# Designing a minibinder against glutathione peroxidase

The target is glutathione peroxidase from Salinibacterium hongtaonis.

Target sequence: MTEPTTAADLADIPLTRIDGTSAKFGDYADGPVLVVNVASRCGLAPQYEQLEELQQKYGERGFTVLGFPSNQFAQELKTSEDISEYCSTTWGVTFPMFEKTKVNGRHKHPLYAELHRAKDPSGLAGPVVWNFEKFLVLPSGEVRRFRPTTKPDDPAIVDLIEANLPPAQNASDEGAN

Starting binder sequence: MTYREELEELQELMIKLEKAYISIAEAIESKELSEKLQRLMERIMRRAVRITSYLEEKIEEEEQ

Modelled complex:
């Protein structure tokens, strides 16, 4: 029996940032990570604003949104430079963005090969079905999957983020003599 | 029609469907109807993605 994917298995997956620099998934995984495939020309692109709002609200406590542009639904811009400019100028995106990525099919990125195993609330795993599909990777290694039309600020997502945040920065030290 | 032409045509239909969905969803006040539309849209997209994935594989096979 093969072992299921865990958070440790995801941590070493190589990523390429939108500026071409290298990273690994684990570089972002101290707290909960919301992985989202995105596209500039999609009618759901206003979700960029809500994703950035989550990043601003929870980022200092260890939460990170990771945006993966994909043209597999034929709604993304041609170059990384255009994508980066659009996201920053139109939606004010500051969360990490990555190189244009295949999310389905034979050549899907290794991260998405693992994410395909996660089930949505209806119990369905499998391919990404449209732009703005969301995968919340918890520090435990559990992956929670949400449909494209579930907004980033949906209580189901927000409550999971809050439940899995590291202690707030003003948490008491244990220390006593 | 080539596999690439089939893929592009299906992608165009999926984009049109998404735009229609957004317009209709903005007009709907009924929660029940909105949820039915959402489920239908996602079911259609799920089936279409299986087809676009197949077409991508066939395009690769021809180009190899």
């Amino acid at each position: 029996m093969t072992e299921p994917t865990t958070a440790a298995d995801l941590a070493d997956i190589p990523l390429t940032r939108i500026d071409g620099t290298s990273a690994k998934f684990g570089d972002y995984a101290d707290g909960p990570v919301l992985v989202v495939n995105v596209a500039s020309r999609c009618g759901l692109a206003p979700q960029y604003e809500q994703l950035e709002e989550l990043q601003q609200k929870y980022g200092e406590r260890g939460f990170t949104v990771l945006g993966f542009p994909s043209n597999q639904f034929a709604q993304e811009l041609k170059t990384s430079e255009d994508i980066s400019e659009y996201c920053s100028t139109t939606w004010g995106v500051t969360f990490p963005m990555f190189e244009k990525t295949k999310v389905n099919g034979r050549h899907k990125h290794p991260l998405y090969a693992e994410l395909h195993r996660a089930k949505d609330p209806s119990g369905l795993a499998g391919p990404v079905v449209w732009n703005f599909e969301k995968f919340l990777v918890l520090p435990s290694g559990e992956v929670r999957r949400f449909r494209p039309t579930t907004k980033p600020d949906d209580p189901a997502i927000v409550d999971l983020i809050e439940a899995n945040l590291p202690p707030a920065q003003n948490a008491s030290d244990e220390g006593a003599n | 029609m080539t596999y690439r032409e089939e893929l592009e045509e299906l992608q165009e239909l999926m984009i049109k469907l998404e735009k229609a969905y957004i317009s209709i969803a903005e007009a709907i006040e009924s929660k029940e109807l909105s949820e039915k539309l959402q489920r239908l849209m996602e079911r259609i997209m799920r089936r279409a993605v299986r087809i676009t994935s197949y077409l991508e594989e066939k395009i690769e096979e021809e180009e190899q």

All structures and binding outcomes here are computed predictions; nothing was measured.

## Round 1: Q11F/E42Q

The binder's Gln11 hydrogen-bonded to the backbone of target Gln72 and touched Ala74, while its Glu42 formed a salt bridge with target Arg147 and a hydrogen bond with Thr149. Variant Q11F/E42Q behaved in the prediction as a severely compromised binder. Phe11 lay against the target's Phe73 and Ala74, and Gln42 still touched Arg147, but the original polar bonds were gone. Either substitution could have been responsible.

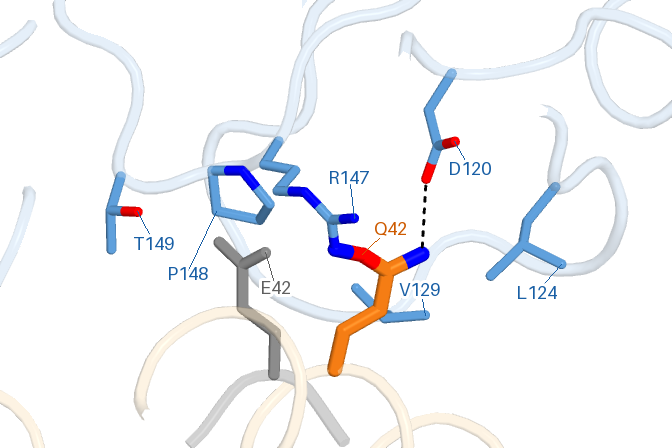
E42Q near target Arg147, Pro148 and Thr149, with the old side chain gray, the new one orange and target residues blue. Dashes in these pictures mark polar contacts in a single prediction; the discussion ignores those that don't recur across predictions.

## Round 2: E42R/E57S

The binder's Glu42 and Glu57, both on its second helix, formed salt bridges with target Arg147 and Arg106, respectively. E42R/E57S was likely a major setback. No reliable binding arrangement emerged. Removing acidic partners from these arginines, and placing a positive charge beside one, may have been too disruptive.

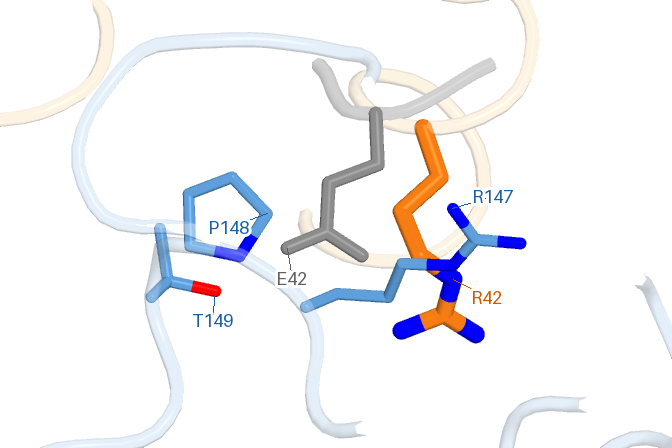
E42R beside target Arg147, Pro148 and Thr149.

## Round 3: E18P/E42Q

Glu18, on the binder's first helix, hydrogen-bonded to the target's Gly43 backbone, Gln75 and Trp130; its Glu42 engaged target Arg147 and Thr149. With E18P/E42Q, the target was predicted to find a far looser partner. The binder could not be placed with confidence. Proline cannot make glutamate's side-chain bonds and tends to distort helices, which probably added to any cost at position 42.

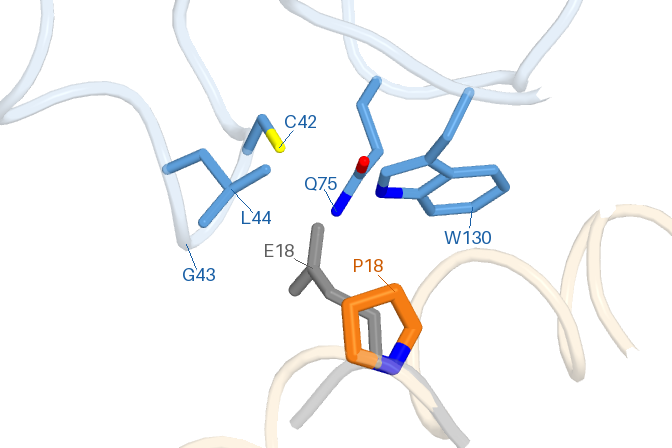
E18P near target Gly43, Gln75 and Trp130, with the variant overlaid on the earlier design's pose.

## Round 4: E42Q

This round changed only the binder's Glu42, the partner of target Arg147 and Thr149. For predicted binding, E42Q was strongly detrimental. The binder shifted, bringing Gln42 against target Leu124 and Val129, with a hydrogen bond to the Ala125 backbone. Binder Gln38 also lost hold of target Thr149. Glutamate apparently helped fix this parent sequence in position in a way its neutral amide could not.

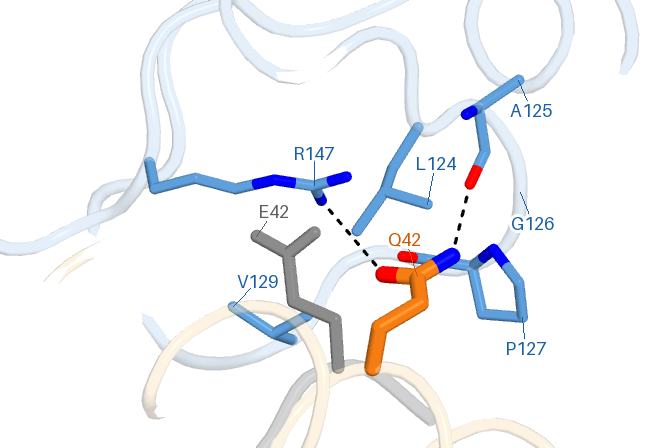
E42Q near target Leu124, Ala125, Val129 and Arg147, with the old binder overlaid on the new pose.

## Round 5: E18D/E61Q

The binder's Glu18 bonded to target Gly43, Gln75 and Trp130, and its Glu61 paired with target Arg106. Variant E18D/E61Q was modelled as a much weaker binder. Asp18 kept the bond to Gly43 but only rested against Trp130, while Gln61 made no lasting contact. Aspartate's shorter reach may have mattered, although the lost salt bridge was not tested separately here.

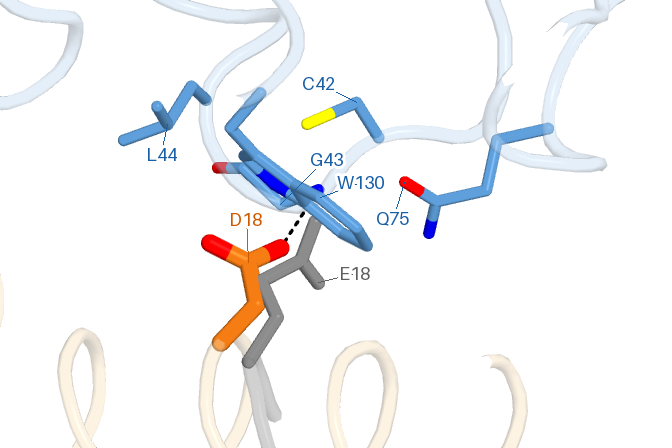
E18D among target Gly43, Gln75 and Trp130.

## Round 6: E18R/E60Q

Alongside Glu18, with its bonds to the target's Gly43, Gln75 and Trp130, this round changed binder Glu60, which paired with target Arg106 and hydrogen-bonded to His107. E18R/E60Q was likely a setback. Arg18 touched Trp130 without any of the old hydrogen bonds, and Gln60 kept His107 but lost the salt bridge. Both sites plausibly preferred an acid.

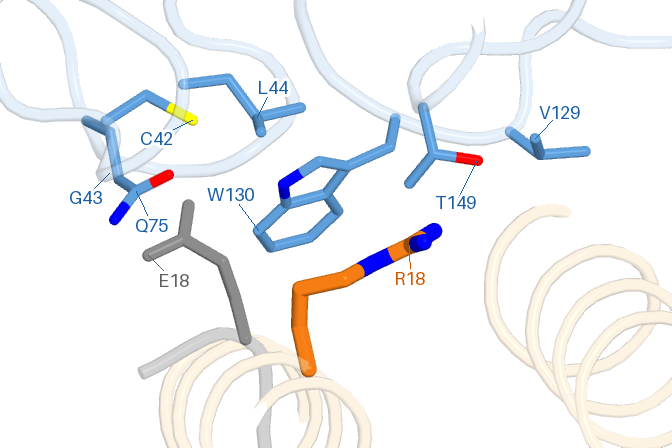
E18R near target Gly43, Gln75 and Trp130.

## Round 7: E61R

Glu61, near the binder's C-terminus, formed a salt bridge with target Arg106. With E61R, the target was expected to find an essentially unchanged partner, and the substitution was not kept. Arg61 had no stable contact with the target. The bridge seemed dispensable, perhaps because binder Glu57 and Glu60 also served Arg106. That made E18D the likelier cause of the drop in round 5.

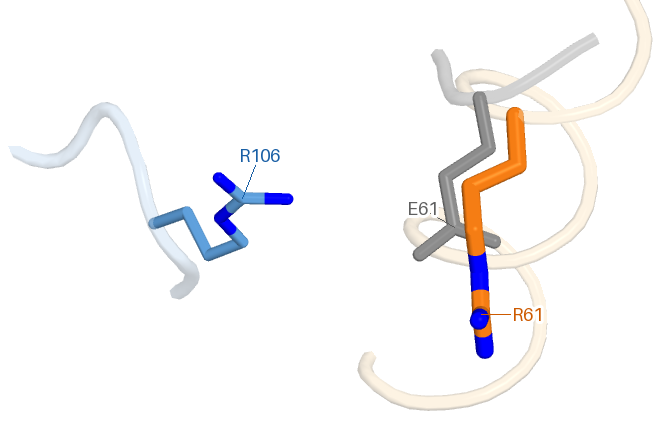
E61R and target Arg106.

## Round 8: S53I

Ser53, on the binder's second helix, only grazed target Asn104 and Gly105. For predicted binding, S53I was beneficial, and the variant became the parent sequence. Ile53 settled against target Asn104 and Pro127, and binder Ile22 gained contact with target Leu44. The larger, nonpolar side chain probably filled space that serine had left open, outweighing the loss of binder Glu57's salt bridge to target Arg106.

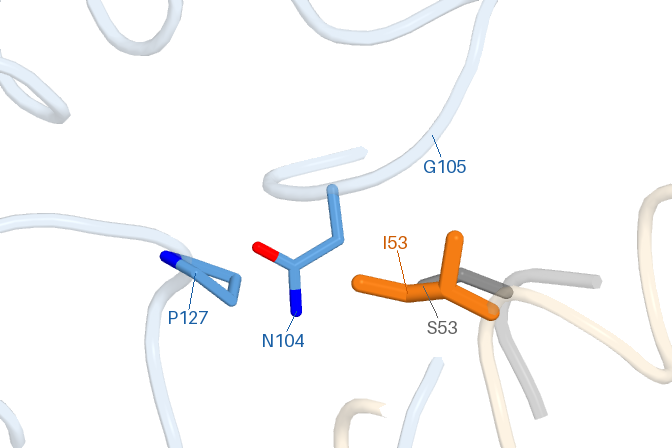
S53I beside target Asn104, Gly105 and Pro127.

## Round 9: Y21E

Tyr21, on the binder's first helix, rested against target Thr149. Variant Y21E behaved as a compromised binder in the model. Glu21 hardly reached Thr149, and binder Glu18 lost its hydrogen bond to target Trp130. A new salt bridge between binder Arg46 and target Asp120 did not compensate. The aromatic ring likely covered this patch better than a smaller, charged group could.

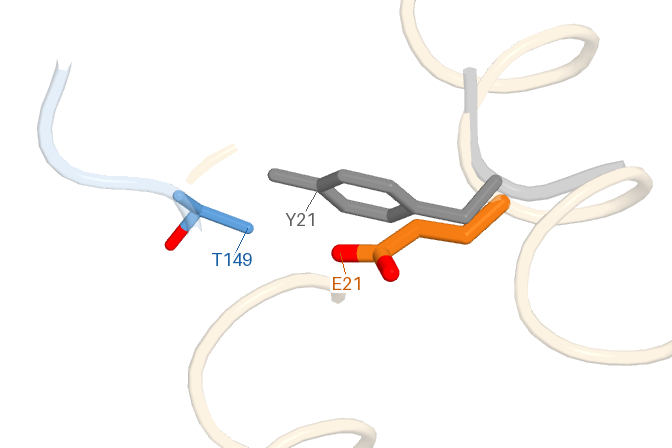
Y21E next to target Thr149.

## Round 10: E18I/R50I

In this parent sequence, Glu18 hydrogen-bonded to the target's Gly43 backbone and Trp130, and binder Arg50 leaned on target Pro127. E18I/R50I was likely a step backward. Ile18 still touched Trp130 but could form neither bond, and Ile50 fell almost out of reach of Pro127. Either loss could have contributed.

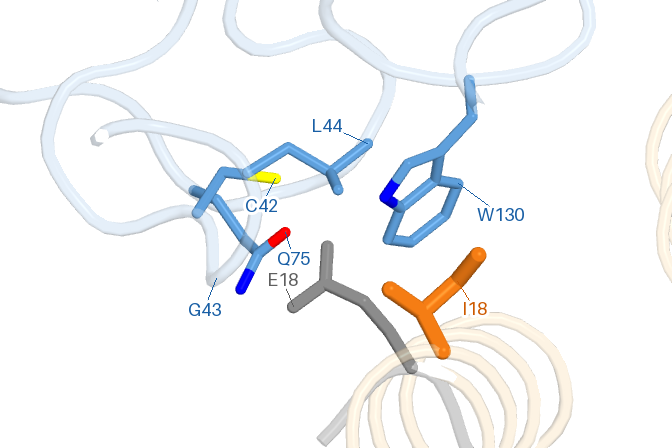
E18I near target Gly43 and Trp130.

## Round 11: E18N

Here the binder's Glu18, bonded to target Gly43 and Trp130, was changed alone. With E18N, the target was predicted to find a looser partner. Asn18 stayed against Trp130 but made neither hydrogen bond. Polarity alone was apparently insufficient, suggesting that the site favored glutamate's combination of length and charge.

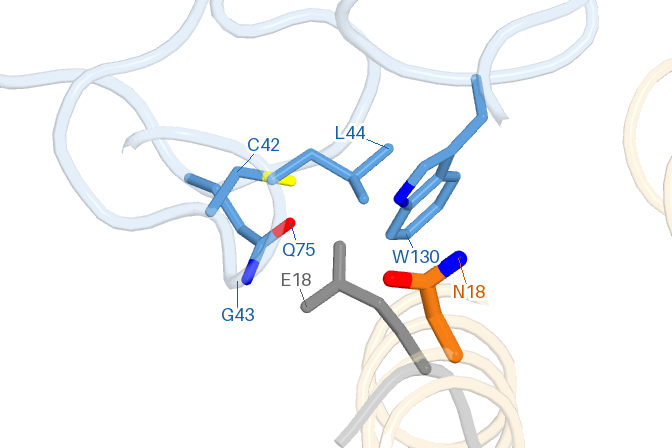
E18N beside target Gly43 and Trp130.

## Round 12: E18D/E60I

The binder's Glu18 held target Gly43 and Trp130, while its Glu60 engaged target Arg106 and His107. For modelled binding, E18D/E60I was highly detrimental. Asp18 retained both hydrogen bonds this time, though binder Ile15 lost contact with target Trp130. Ile60 only brushed its former partners, and binder Glu61's bridge to Arg106 vanished too. Losing these charge pairs probably hurt, but aspartate could not be cleared of blame.

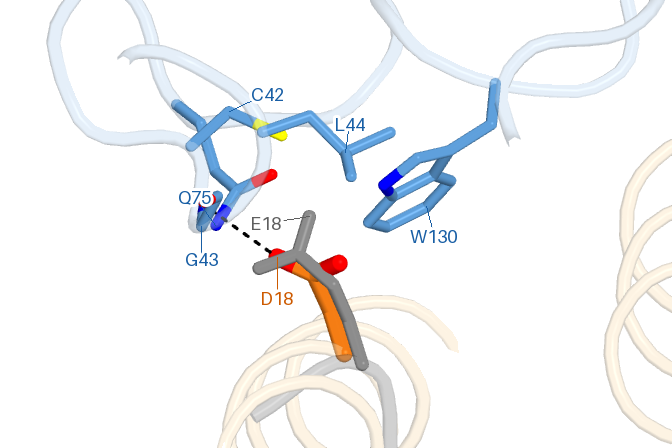
E18D near target Gly43, Leu44 and Trp130.

## Round 13: Q38N/M41F

On the binder's second helix, Gln38 hydrogen-bonded to target Thr149, while Met41 had no consistent partner on the target. Variant Q38N/M41F behaved as an improved binder in the prediction and became the parent sequence. Asn38 touched Thr149 without the hydrogen bond, and Phe41 lay against target Trp130 and Thr149. Binder Glu42 gained contact with target Pro148 and a bond to the Thr149 backbone. Added aromatic packing was a plausible explanation, but neither substitution was tested alone.

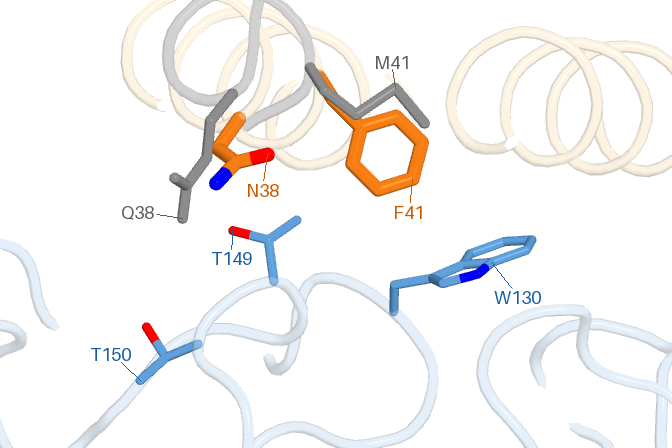
Q38N/M41F beside target Trp130, Thr149 and Thr150.

## Round 14: E42I

The binder's Glu42 now lay along target Arg147, Pro148 and Thr149, hydrogen-bonding to the last but no longer forming a salt bridge. E42I was likely a wash and was not carried forward. Ile42 touched the same residues without hydrogen bonds, while binder Ile22 and Arg46 regained target Leu44 and Leu124, respectively. Nonpolar packing may have replaced the polar bonds, so charge here appeared optional in this parent sequence.

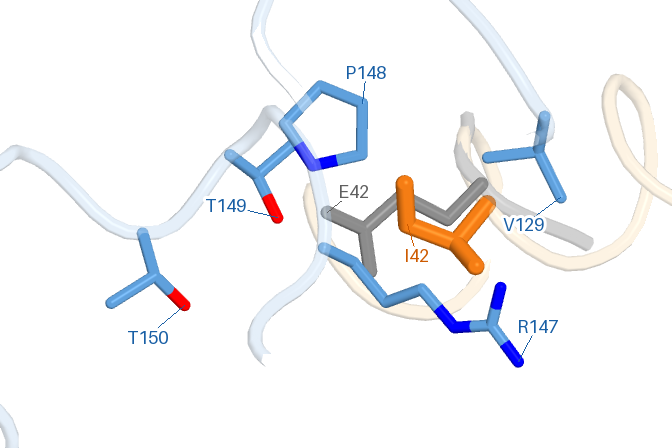
E42I against target Arg147, Pro148 and Thr149.

## Round 15: I28L

Ile28, in the loop between the binder's helices, made no persistent contact with the target. With I28L, the target was expected to find much the same partner, and the parent sequence stayed. Leu28 was also out of contact, so this conservative exchange presumably had little to affect.

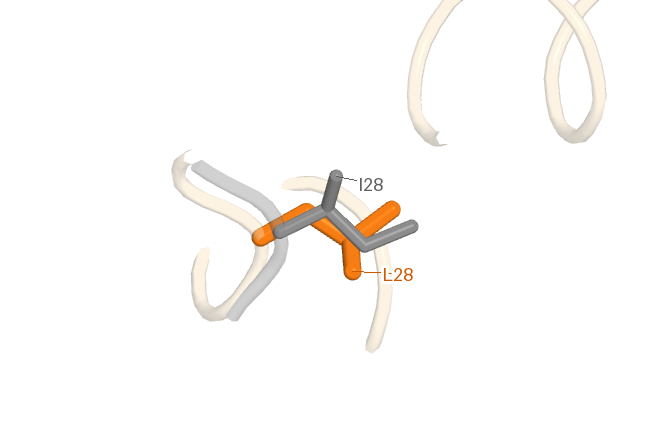
I28L, with no target residue near enough to be drawn.

## Round 16: R46Y/T52L

The binder's Arg46 touched target Val129, while its Thr52 had no regular contact with the target. For predicted binding, R46Y/T52L was neutral, and it was not adopted. Tyr46 spread over target Leu124, Pro127 and Val129, and Leu52 reached Phe73, while binder Gln11 lost its bond to the target's Gln72 backbone. The contacts did not clearly explain why so much extra packing brought no gain.

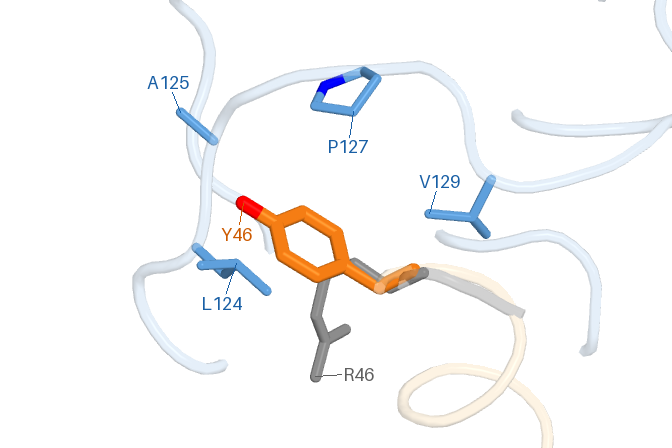
R46Y near target Leu124, Pro127 and Val129.

## The final design

The best design came from round 13 and carried Q38N/M41F/S53I. It was predicted to bind far better than the starting sequence, with a confidently modelled interface.

Final binder sequence: MTYREELEELQELMIKLEKAYISIAEAIESKELSEKLNRLFERIMRRAVRITIYLEEKIEEEEQ

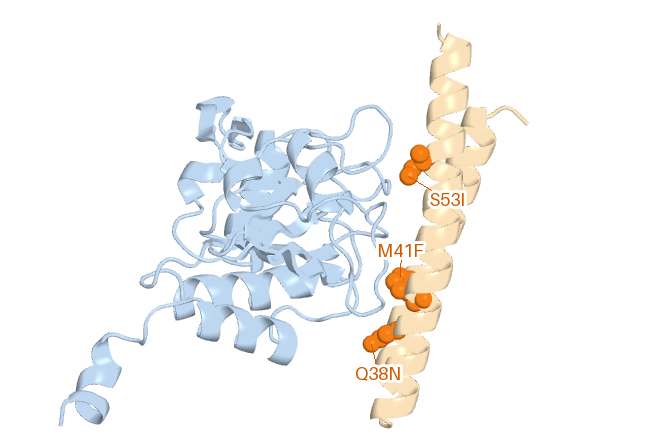
The final complex, with the target pale blue, the binder pale orange and side chains that differ from the start as orange spheres.

## What this target wants from a binder

The predictions favored a binder that surrounds target Trp130 with nonpolar side chains, here Met14, Ile15, Phe41 and Met45, while its Glu18 hydrogen-bonds to that tryptophan and the Gly43 backbone. Every variant that replaced Glu18 fared worse, though only asparagine was tested alone.

Around target Thr149, they favored the binder's aromatic Tyr21 and the Asn38/Phe41 pair. Binder position 42 accepted glutamate or, with that pair and Ile53 present, isoleucine. Farther along the helix, the nonpolar Ile53 suited target Asn104 and Pro127 better than serine did. An acid at binder position 60, facing target Arg106 and His107, looked worth keeping, although it was never changed alone; the acid at 61 was expendable.

The models argued against putting glutamate at binder position 21, shortening or neutralizing Glu18, and using glutamine at 42, at least in the starting sequence. They also cautioned against assuming that more contact means tighter binding, since the larger footprint from binder positions 46 and 52 brought no predicted benefit.